# Design review: a minibinder for a lasso peptide biosynthesis B2 protein

The starting design was a helical minibinder of 86 residues, set against a lasso peptide biosynthesis B2 protein from the Terrabacteria group, or possibly one domain of it. All structures and binding effects here were computed, not measured in a laboratory.

Target sequence: MGQLERLRLAVEILAAYGQARRALRNTPIAPVIARLRSRSSPAMPPSPGSLEEARRLSHAVARLLRYVPGDTRCLARSLVLTRLLASRGIEAKLVIGARTTPEFLAHAWVEHAGDPVLDPGDGSFGRLVEL

Starting binder: MKSYEKFLEFLRKEKEEVENKEEKESVDLFLTMFDRFVERFEEDGDDDDEILEKLFPALLYVFSDFNDKKDGKFFKKLFKKFKKEQ

Here is the predicted structure of the unmutated complex.
């Protein structure tokens, strides 16, 4: 990937982060997700190519948001990735799950066509909802 | 009636009383997550308060990922109201 393409992606990630953060201040999460999916590109069928692209974008999001000041945990990464995938017509579900052992925890991640593209943690989280 | 069932009944009542459509959707999402957790994770003990007292903070932590999130503050308020009314 060229330097210009990396810069364009970084700007897109930061813009999506700002959009999600501002929306969540005044709007519950379900409408925020709907807004992040609005104005999407036409949906494309799932393929090895779309899964590979989703994972590439997920890696870029995780890497860049590590350097953003503020809270950039699992939900923030999931929301940013949701926007990026929608703009490319790549279908995505935002999943919230929970586990009871070794302790009660909840986690958010993203899937494309049933395959995790953002880290589902250690895989022990049972699904509660798909958004 | 079990403690989590009382909480679910409380949330259904609050959903009817909340006029804001977005807040109704948030309550409904929380209802779904709680109901699905109980359905999926078999907890046969008499201490169903453990489900309510442990699951709620875990979900709140996820929804508090962005500071100043409306959902987190709203759910804290609802839970406090529930505990007062019990």
């Amino acid at each position: 990937m060229g330097q210009l393409e990396r810069l364009r992606l970084a700007v897109e990630i930061l813009a999506a982060y700002g959009q999600a953060r501002r929306a969540l201040r005044n709007t519950p999460i379900a409408p925020v997700i709907a807004r992040l999916r609005s104005r999407s590109s036409p949906a494309m069928p799932p393929s090895p190519g779309s899964l590979e692209e989703a994972r590439r974008l997920s890696h870029a999001v995780a890497r860049l948001l590590r350097y953003v000041p503020g809270d950039t945990r699992c939900l923030a990464r999931s929301l940013v990735l949701t926007r990026l995938l929608a703009s490319r017509g790549i279908e995505a579900k935002l999943v919230i799950g929970a586990r009871t052992t070794p302790e009660f925890l909840a986690h958010a991640w993203v899937e494309h066509a049933g395959d995790p593209v953002l880290d589902p943690g250690d895989g022990s989280f049972g699904r509660l909802v798909e958004l | 009636m079990k403690s989590y069932e009382k909480f679910l009944e409380f949330l259904r009542k609050e959903k009817e009383e909340v006029e804001n459509k977005e807040e109704k959707e948030s309550v409904d999402l929380f209802l779904t997550m709680f109901d699905r957790f109980v359905e999926r994770f078999e907890e046969d003990g008499d201490d169903d308060d453990e489900i309510l007292e442990k699951l709620f903070p875990a979900l709140l932590y996820v929804f508090s990922d962005f500071n100043d999130k409306k959902d987190g503050k709203f759910f804290k308020k609802l839970f406090k109201k529930f505990k007062k009314e019990q």

The binder's helix 2 lay across the target's strands at I96, A98, L128 and V129, while helix 3 met target F104, L105 and A106. The following loop and the start of helix 4 reached the target's L24 to I29 stretch and the region around its R73. Each step mutated the template, meaning the best design so far.

## 1. E9D

Binder E9, in helix 1, had no lasting contact with the target. For the E9D variant, the predicted strength of binding persisted, and the template was kept. D9 was also out of contact, so shortening this acidic side chain probably mattered little.

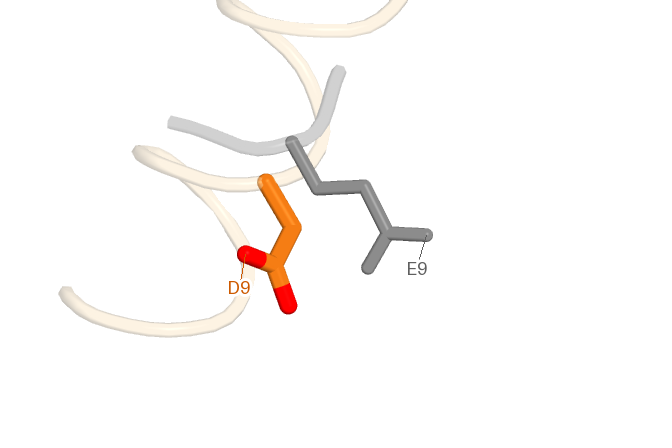
E9D, with no target residue near enough to draw; close-ups show the old side chain in gray, the new in orange and target residues in blue. These views use one predicted model apiece and draw its polar contacts as dashes; the text follows the consensus of the predictions, so the two can differ.

## 2. F37A

Binder F37, in helix 2, rested against target A98, T100, F104 and L128. In the F37A variant, the binder's modelled hold was stronger, and this became the template.

A37 kept only L128, but binder F41 gained target R99, binder A58 reached target F104, and binder R36 hydrogen-bonded to the target's L128 backbone. Removing the ring may have let its neighbours settle better.

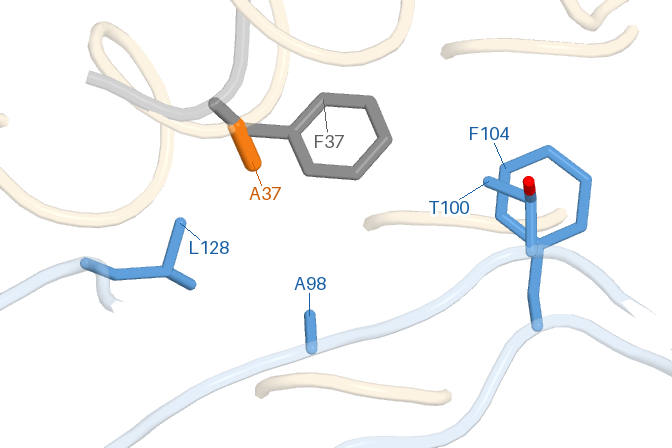
F37A beside target A98, T100, F104 and L128.

## 3. S26D

Binder S26, in helix 2, touched target P28. The S26D variant was compared with the template, and its computed binding was judged far worse. D26 still touched P28, while binder Y61 lost its hydrogen bond to target R73. A carboxylate may be costly to shield from water beside a proline, though the contacts do not establish this.

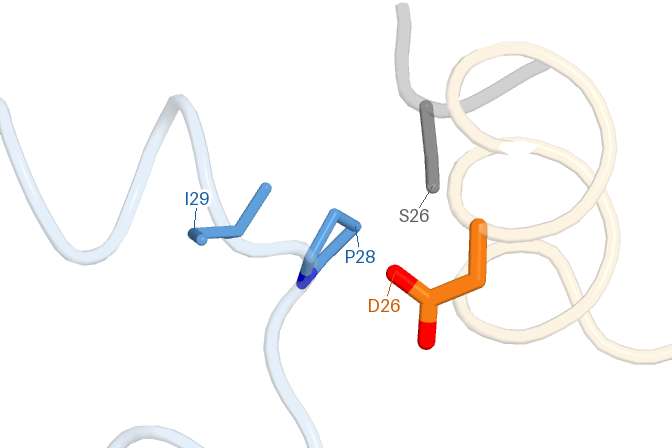
S26D beside target P28 and I29.

## 4. R36H, A58V and Y61K

Binder R36 lay against target L128 and bonded to its backbone. In helix 3, A58 met target F104 and L105, and Y61 leaned on and hydrogen-bonded to target R73. In the model, these mutations appeared to leave the binder worse at binding.

The pose shifted. H36 kept the old contacts, V58 lost L105, and K61 fell out of contact. Lysine near an arginine could be unfavorable, as could a branched residue at 58, but this step could not separate them.

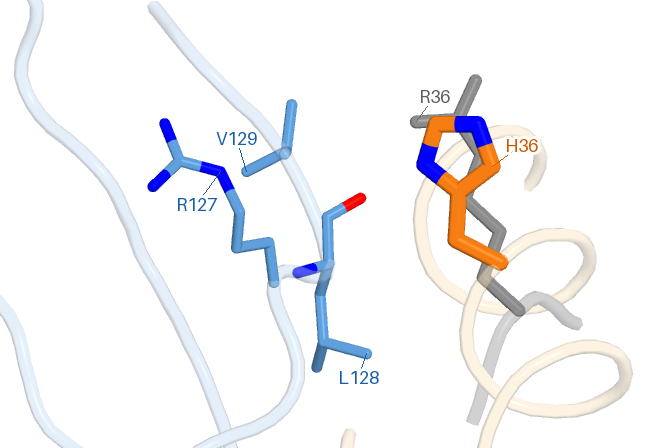
R36H beside target R127, L128 and V129.

## 5. E22D, L55N and Y61F

Binder E22, in helix 2, touched target P28 and P31. In helix 3, L55 touched target F104, and Y61 engaged target R73. Set against the template, this variant was predicted to be a far weaker binder.

It could not be placed reliably on the target, so its contacts were unknown. Shortening the acid, making position 55 polar or removing the tyrosine hydroxyl could each have contributed.

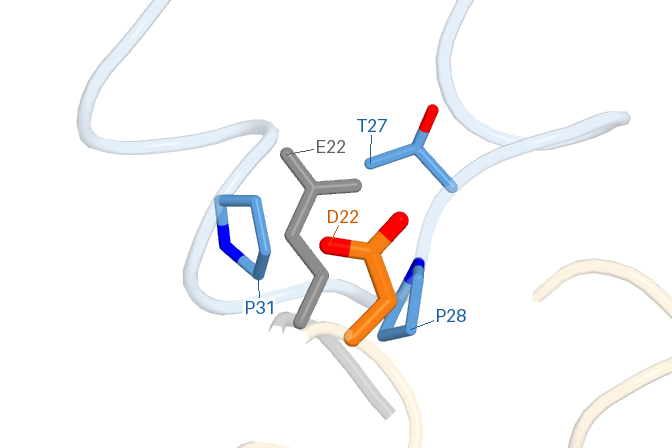
E22D beside target T27, P28 and P31.

## 6. F41Y, I51F and K73R

Binder F41, in helix 2, lay against target A98, R99 and T100. Binder I51, in helix 3, only grazed target F104, and binder K73, in helix 4, made no consistent contact. For this variant, the predicted strength of binding grew, and it became the template.

Y41 kept the ring's contacts and added a hydrogen bond to the target's A98 backbone. F51 settled against target F104, while binder R73 stayed clear. The new bond and the aromatic pairing were both plausible gains, but neither was isolated.

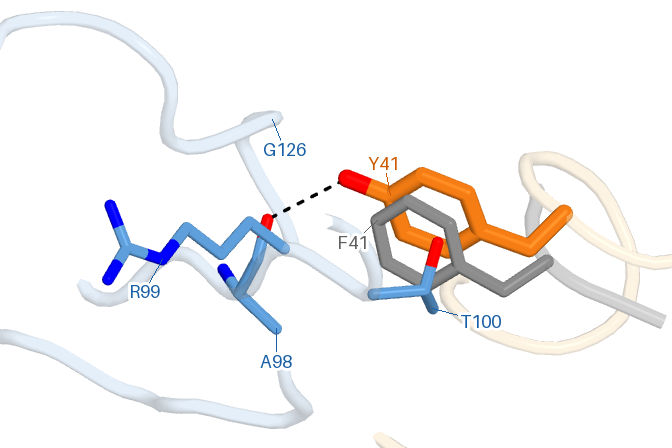
F41Y beside target A98, R99, T100 and G126.

## 7. F51K

Binder F51 sat against target F104. In the F51K variant, the modelled hold on the target was weaker. K51 made no lasting contact, suggesting that a flexible, charged side chain could not replace the ring's nonpolar surface.

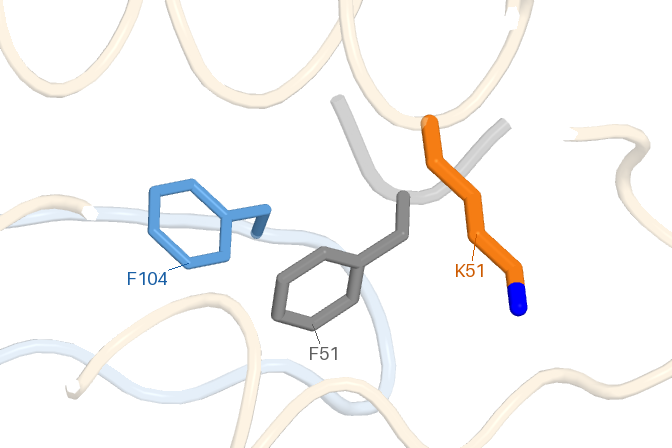
F51K beside target F104.

## 8. F66H

Binder F66, in the loop after helix 3, nestled among target Y17, R21, L24, A76 and L79. The F66H variant's computed binding was judged equivalent to the template's, so the template stayed.

H66 held none of those contacts, while binder D68 gained a salt bridge with target R21. That may have compensated, or the phenylalanine contributed less than its contacts implied.

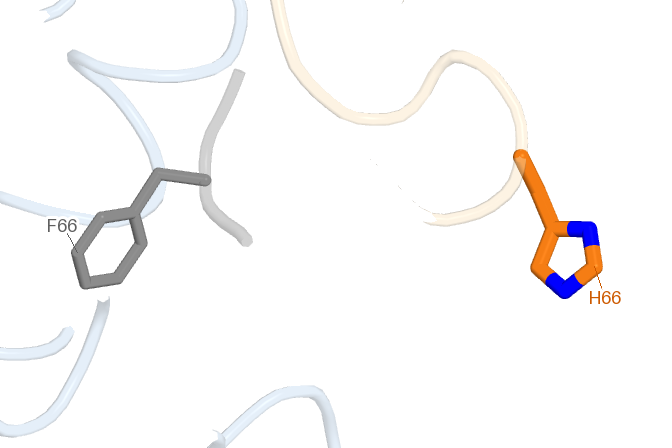
F66H, with the old binder laid onto the new pose and no target residue near enough to draw.

## 9. K54V

Binder K54, in helix 3, lay against target F104. In the model, K54V appeared to leave the binder far worse at binding. V54 still touched F104, so the contacts did not explain the size of the loss. Lysine's long chain and charge may suit an aromatic face better, and valine is less favorable in a helix.

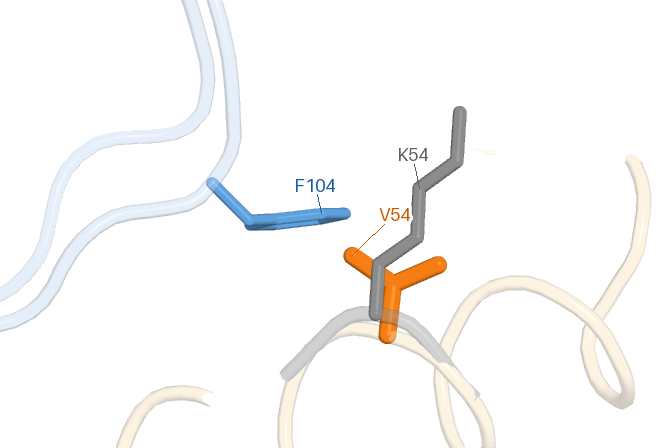
K54V beside target F104.

## 10. N67F

Binder N67, in the loop, had no regular partner on the target. The N67F variant was predicted to be a weaker binder than the template. F67 found no partner either, while binder V62 lost target H107 and binder S64 lost its backbone hydrogen bond to target R73. The ring may have disturbed the loop's shape.

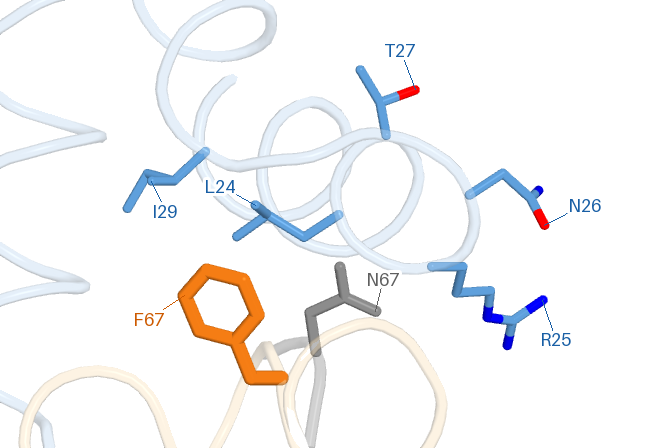
N67F near target L24, R25, N26, T27 and I29.

## 11. L29I

Binder L29, in helix 2, touched target V129 and L131. For the L29I variant, the predicted strength of binding held level, and the template stood. The isoleucine kept L131 and traded V129 for target A30, apparently an even exchange of nonpolar contacts.

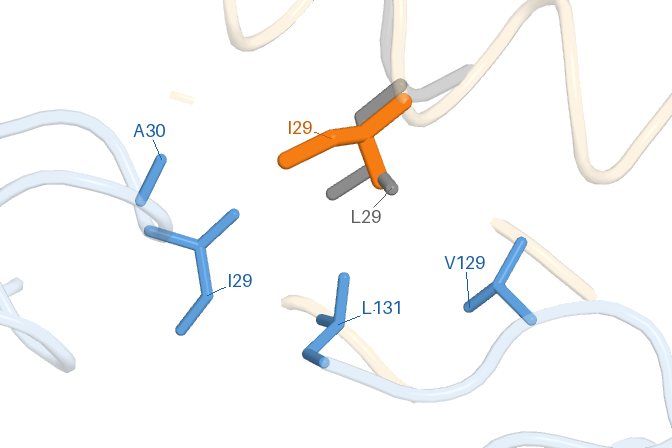
L29I beside target I29, A30, V129 and L131.

## 12. S26D, R36N and K70L

Binder S26 touched target P28, R36 engaged target L128, and K70, in helix 4, lay against target N26. In this variant, the binder's modelled hold was weaker.

D26 kept P28 and bonded to the target's I29 backbone, N36 preserved the L128 contacts, and L70 merely brushed target R25. S26D had been unfavorable alone and may have cost here too, though the smaller loss cautioned against simply adding effects.

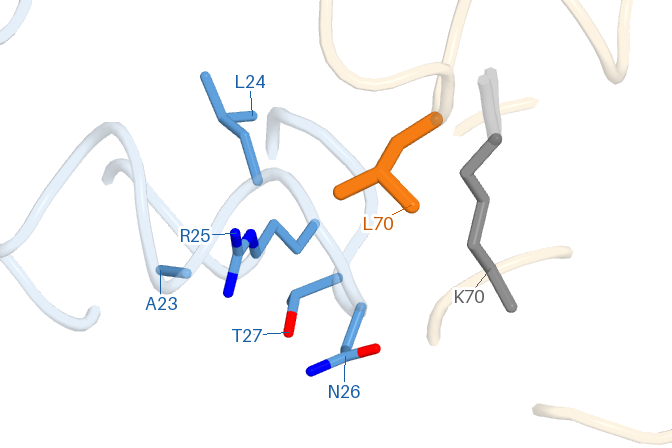
K70L near target A23, L24, R25, N26 and T27.

## 13. A58L

Binder A58 sat against target F104 and L105. Compared with the template, the A58L variant's computed binding was judged far worse.

L58 added target A106, but binder L55 lost target F104, and binder Y61 and S64 lost contacts with target R73. The larger side chain probably wedged helix 3 out of place.

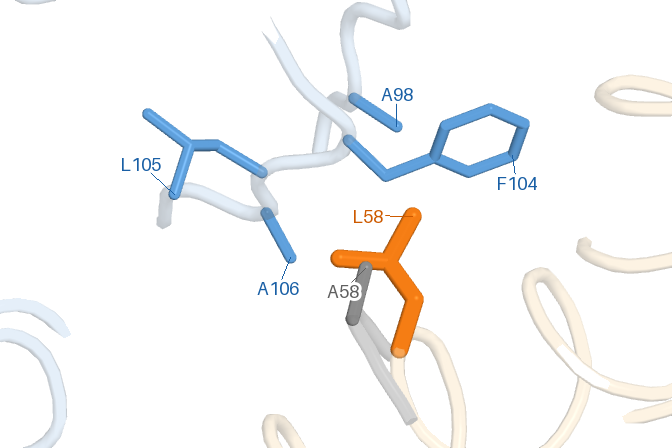
A58L beside target A98, F104, L105 and A106.

## 14. A58F, L59F and V62M

In helix 3, binder A58 met target F104 and L105, L59 skimmed target A106 and L128, and V62 touched target A106 and H107. In the model, these mutations appeared to leave the binder far worse at binding.

No trustworthy pose emerged. Each replacement added bulk, so crowding was a likely cause, consistent with A58L, though no single mutation could be blamed.

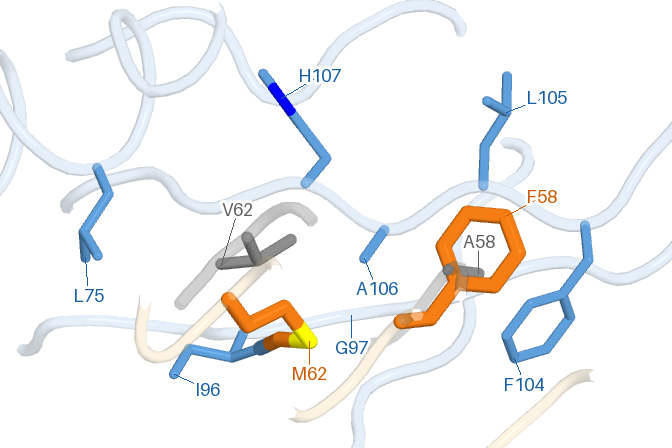
A58F and V62M near target L75, I96, G97 and F104 to H107.

## 15. Y41S

Binder Y41 covered target A98, R99 and T100 and bonded to the A98 backbone. Set against the template, Y41S was predicted to be a far weaker binder. S41 only just reached T100. Serine kept a hydroxyl but evidently lacked the ring needed to cover this surface and carry that group to the backbone.

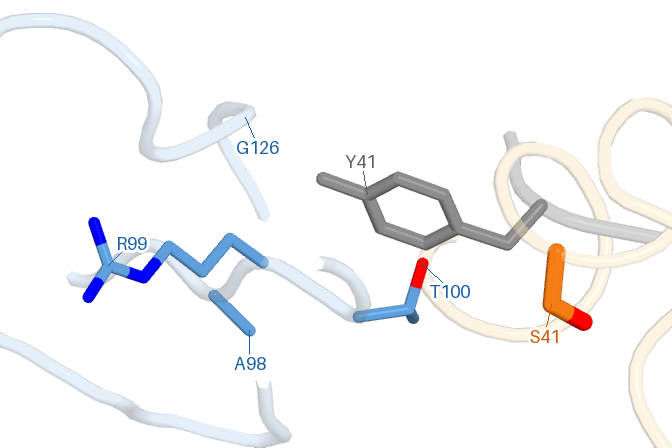
Y41S beside target A98, R99, T100 and G126.

## 16. K69S

Binder K69, in the loop before helix 4, had no lasting target contact in the template. For the K69S variant, the predicted strength of binding grew greatly, and it became the template.

S69 tucked against target L24, and binder V62 and F63 gained target L75, although F63 lost target I29. A small, neutral residue may have let the loop reseat and relieved repulsion from target R21 and R25.

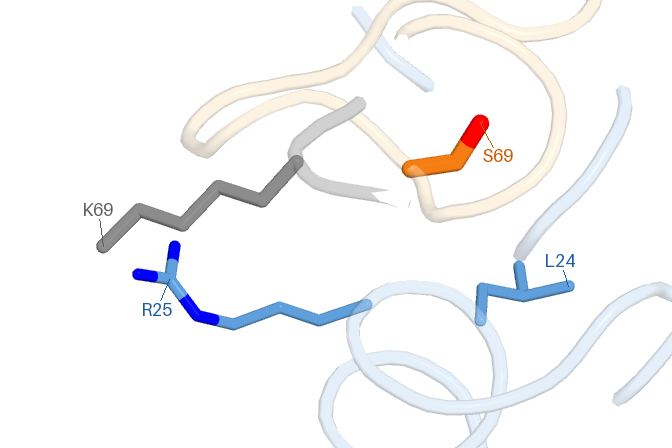
K69S beside target L24 and R25, with the old binder laid onto the new pose.

## 17. R36H

Binder R36 now touched target L128 without bonding to its backbone. In the R36H variant, the modelled hold was unchanged, and the template was kept.

H36 kept the contact and restored the hydrogen bond, to no clear benefit. This suggested that the loss in step 4 came from A58V or Y61K, although the template had changed since.

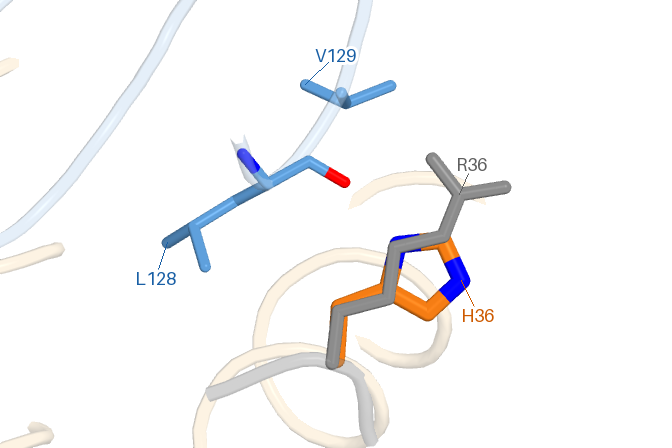
R36H beside target L128 and V129.

## The final design

The best design came from step 16 and carried F37A, F41Y, I51F, K69S and K73R. It was predicted to bind far better than the start, with a confidently modelled interface.

Final binder: MKSYEKFLEFLRKEKEEVENKEEKESVDLFLTMFDRAVERYEEDGDDDDEFLEKLFPALLYVFSDFNDSKDGRFFKKLFKKFKKEQ

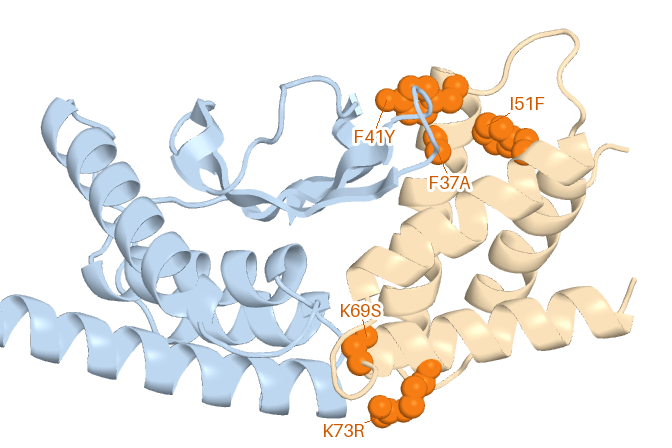
The final complex, with the target pale blue, the binder pale orange and side chains that differ from the start as orange spheres.

## What this target wants

The predictions favored an aromatic residue at binder position 41, with tyrosine covering target A98 to T100 and bonding to the backbone. Around target F104 they favored F51 and K54, with a small alanine at 58. Alanine also beat phenylalanine at 37. Binder L29, M33 and V62 supplied nonpolar contacts to the target's strands, and serine at 69 suited the approach to target L24.

The tested swaps at binder positions 9, 29, 36 and 66 were tolerated when made alone. The predictions argued against aspartate at 26, serine at 41, lysine at 51, valine at 54, added bulk at 58 and phenylalanine at 67. Overall, they favored rings at 41 and 51 and small side chains at 37, 58 and 69, where the binder appeared to need room to sit close.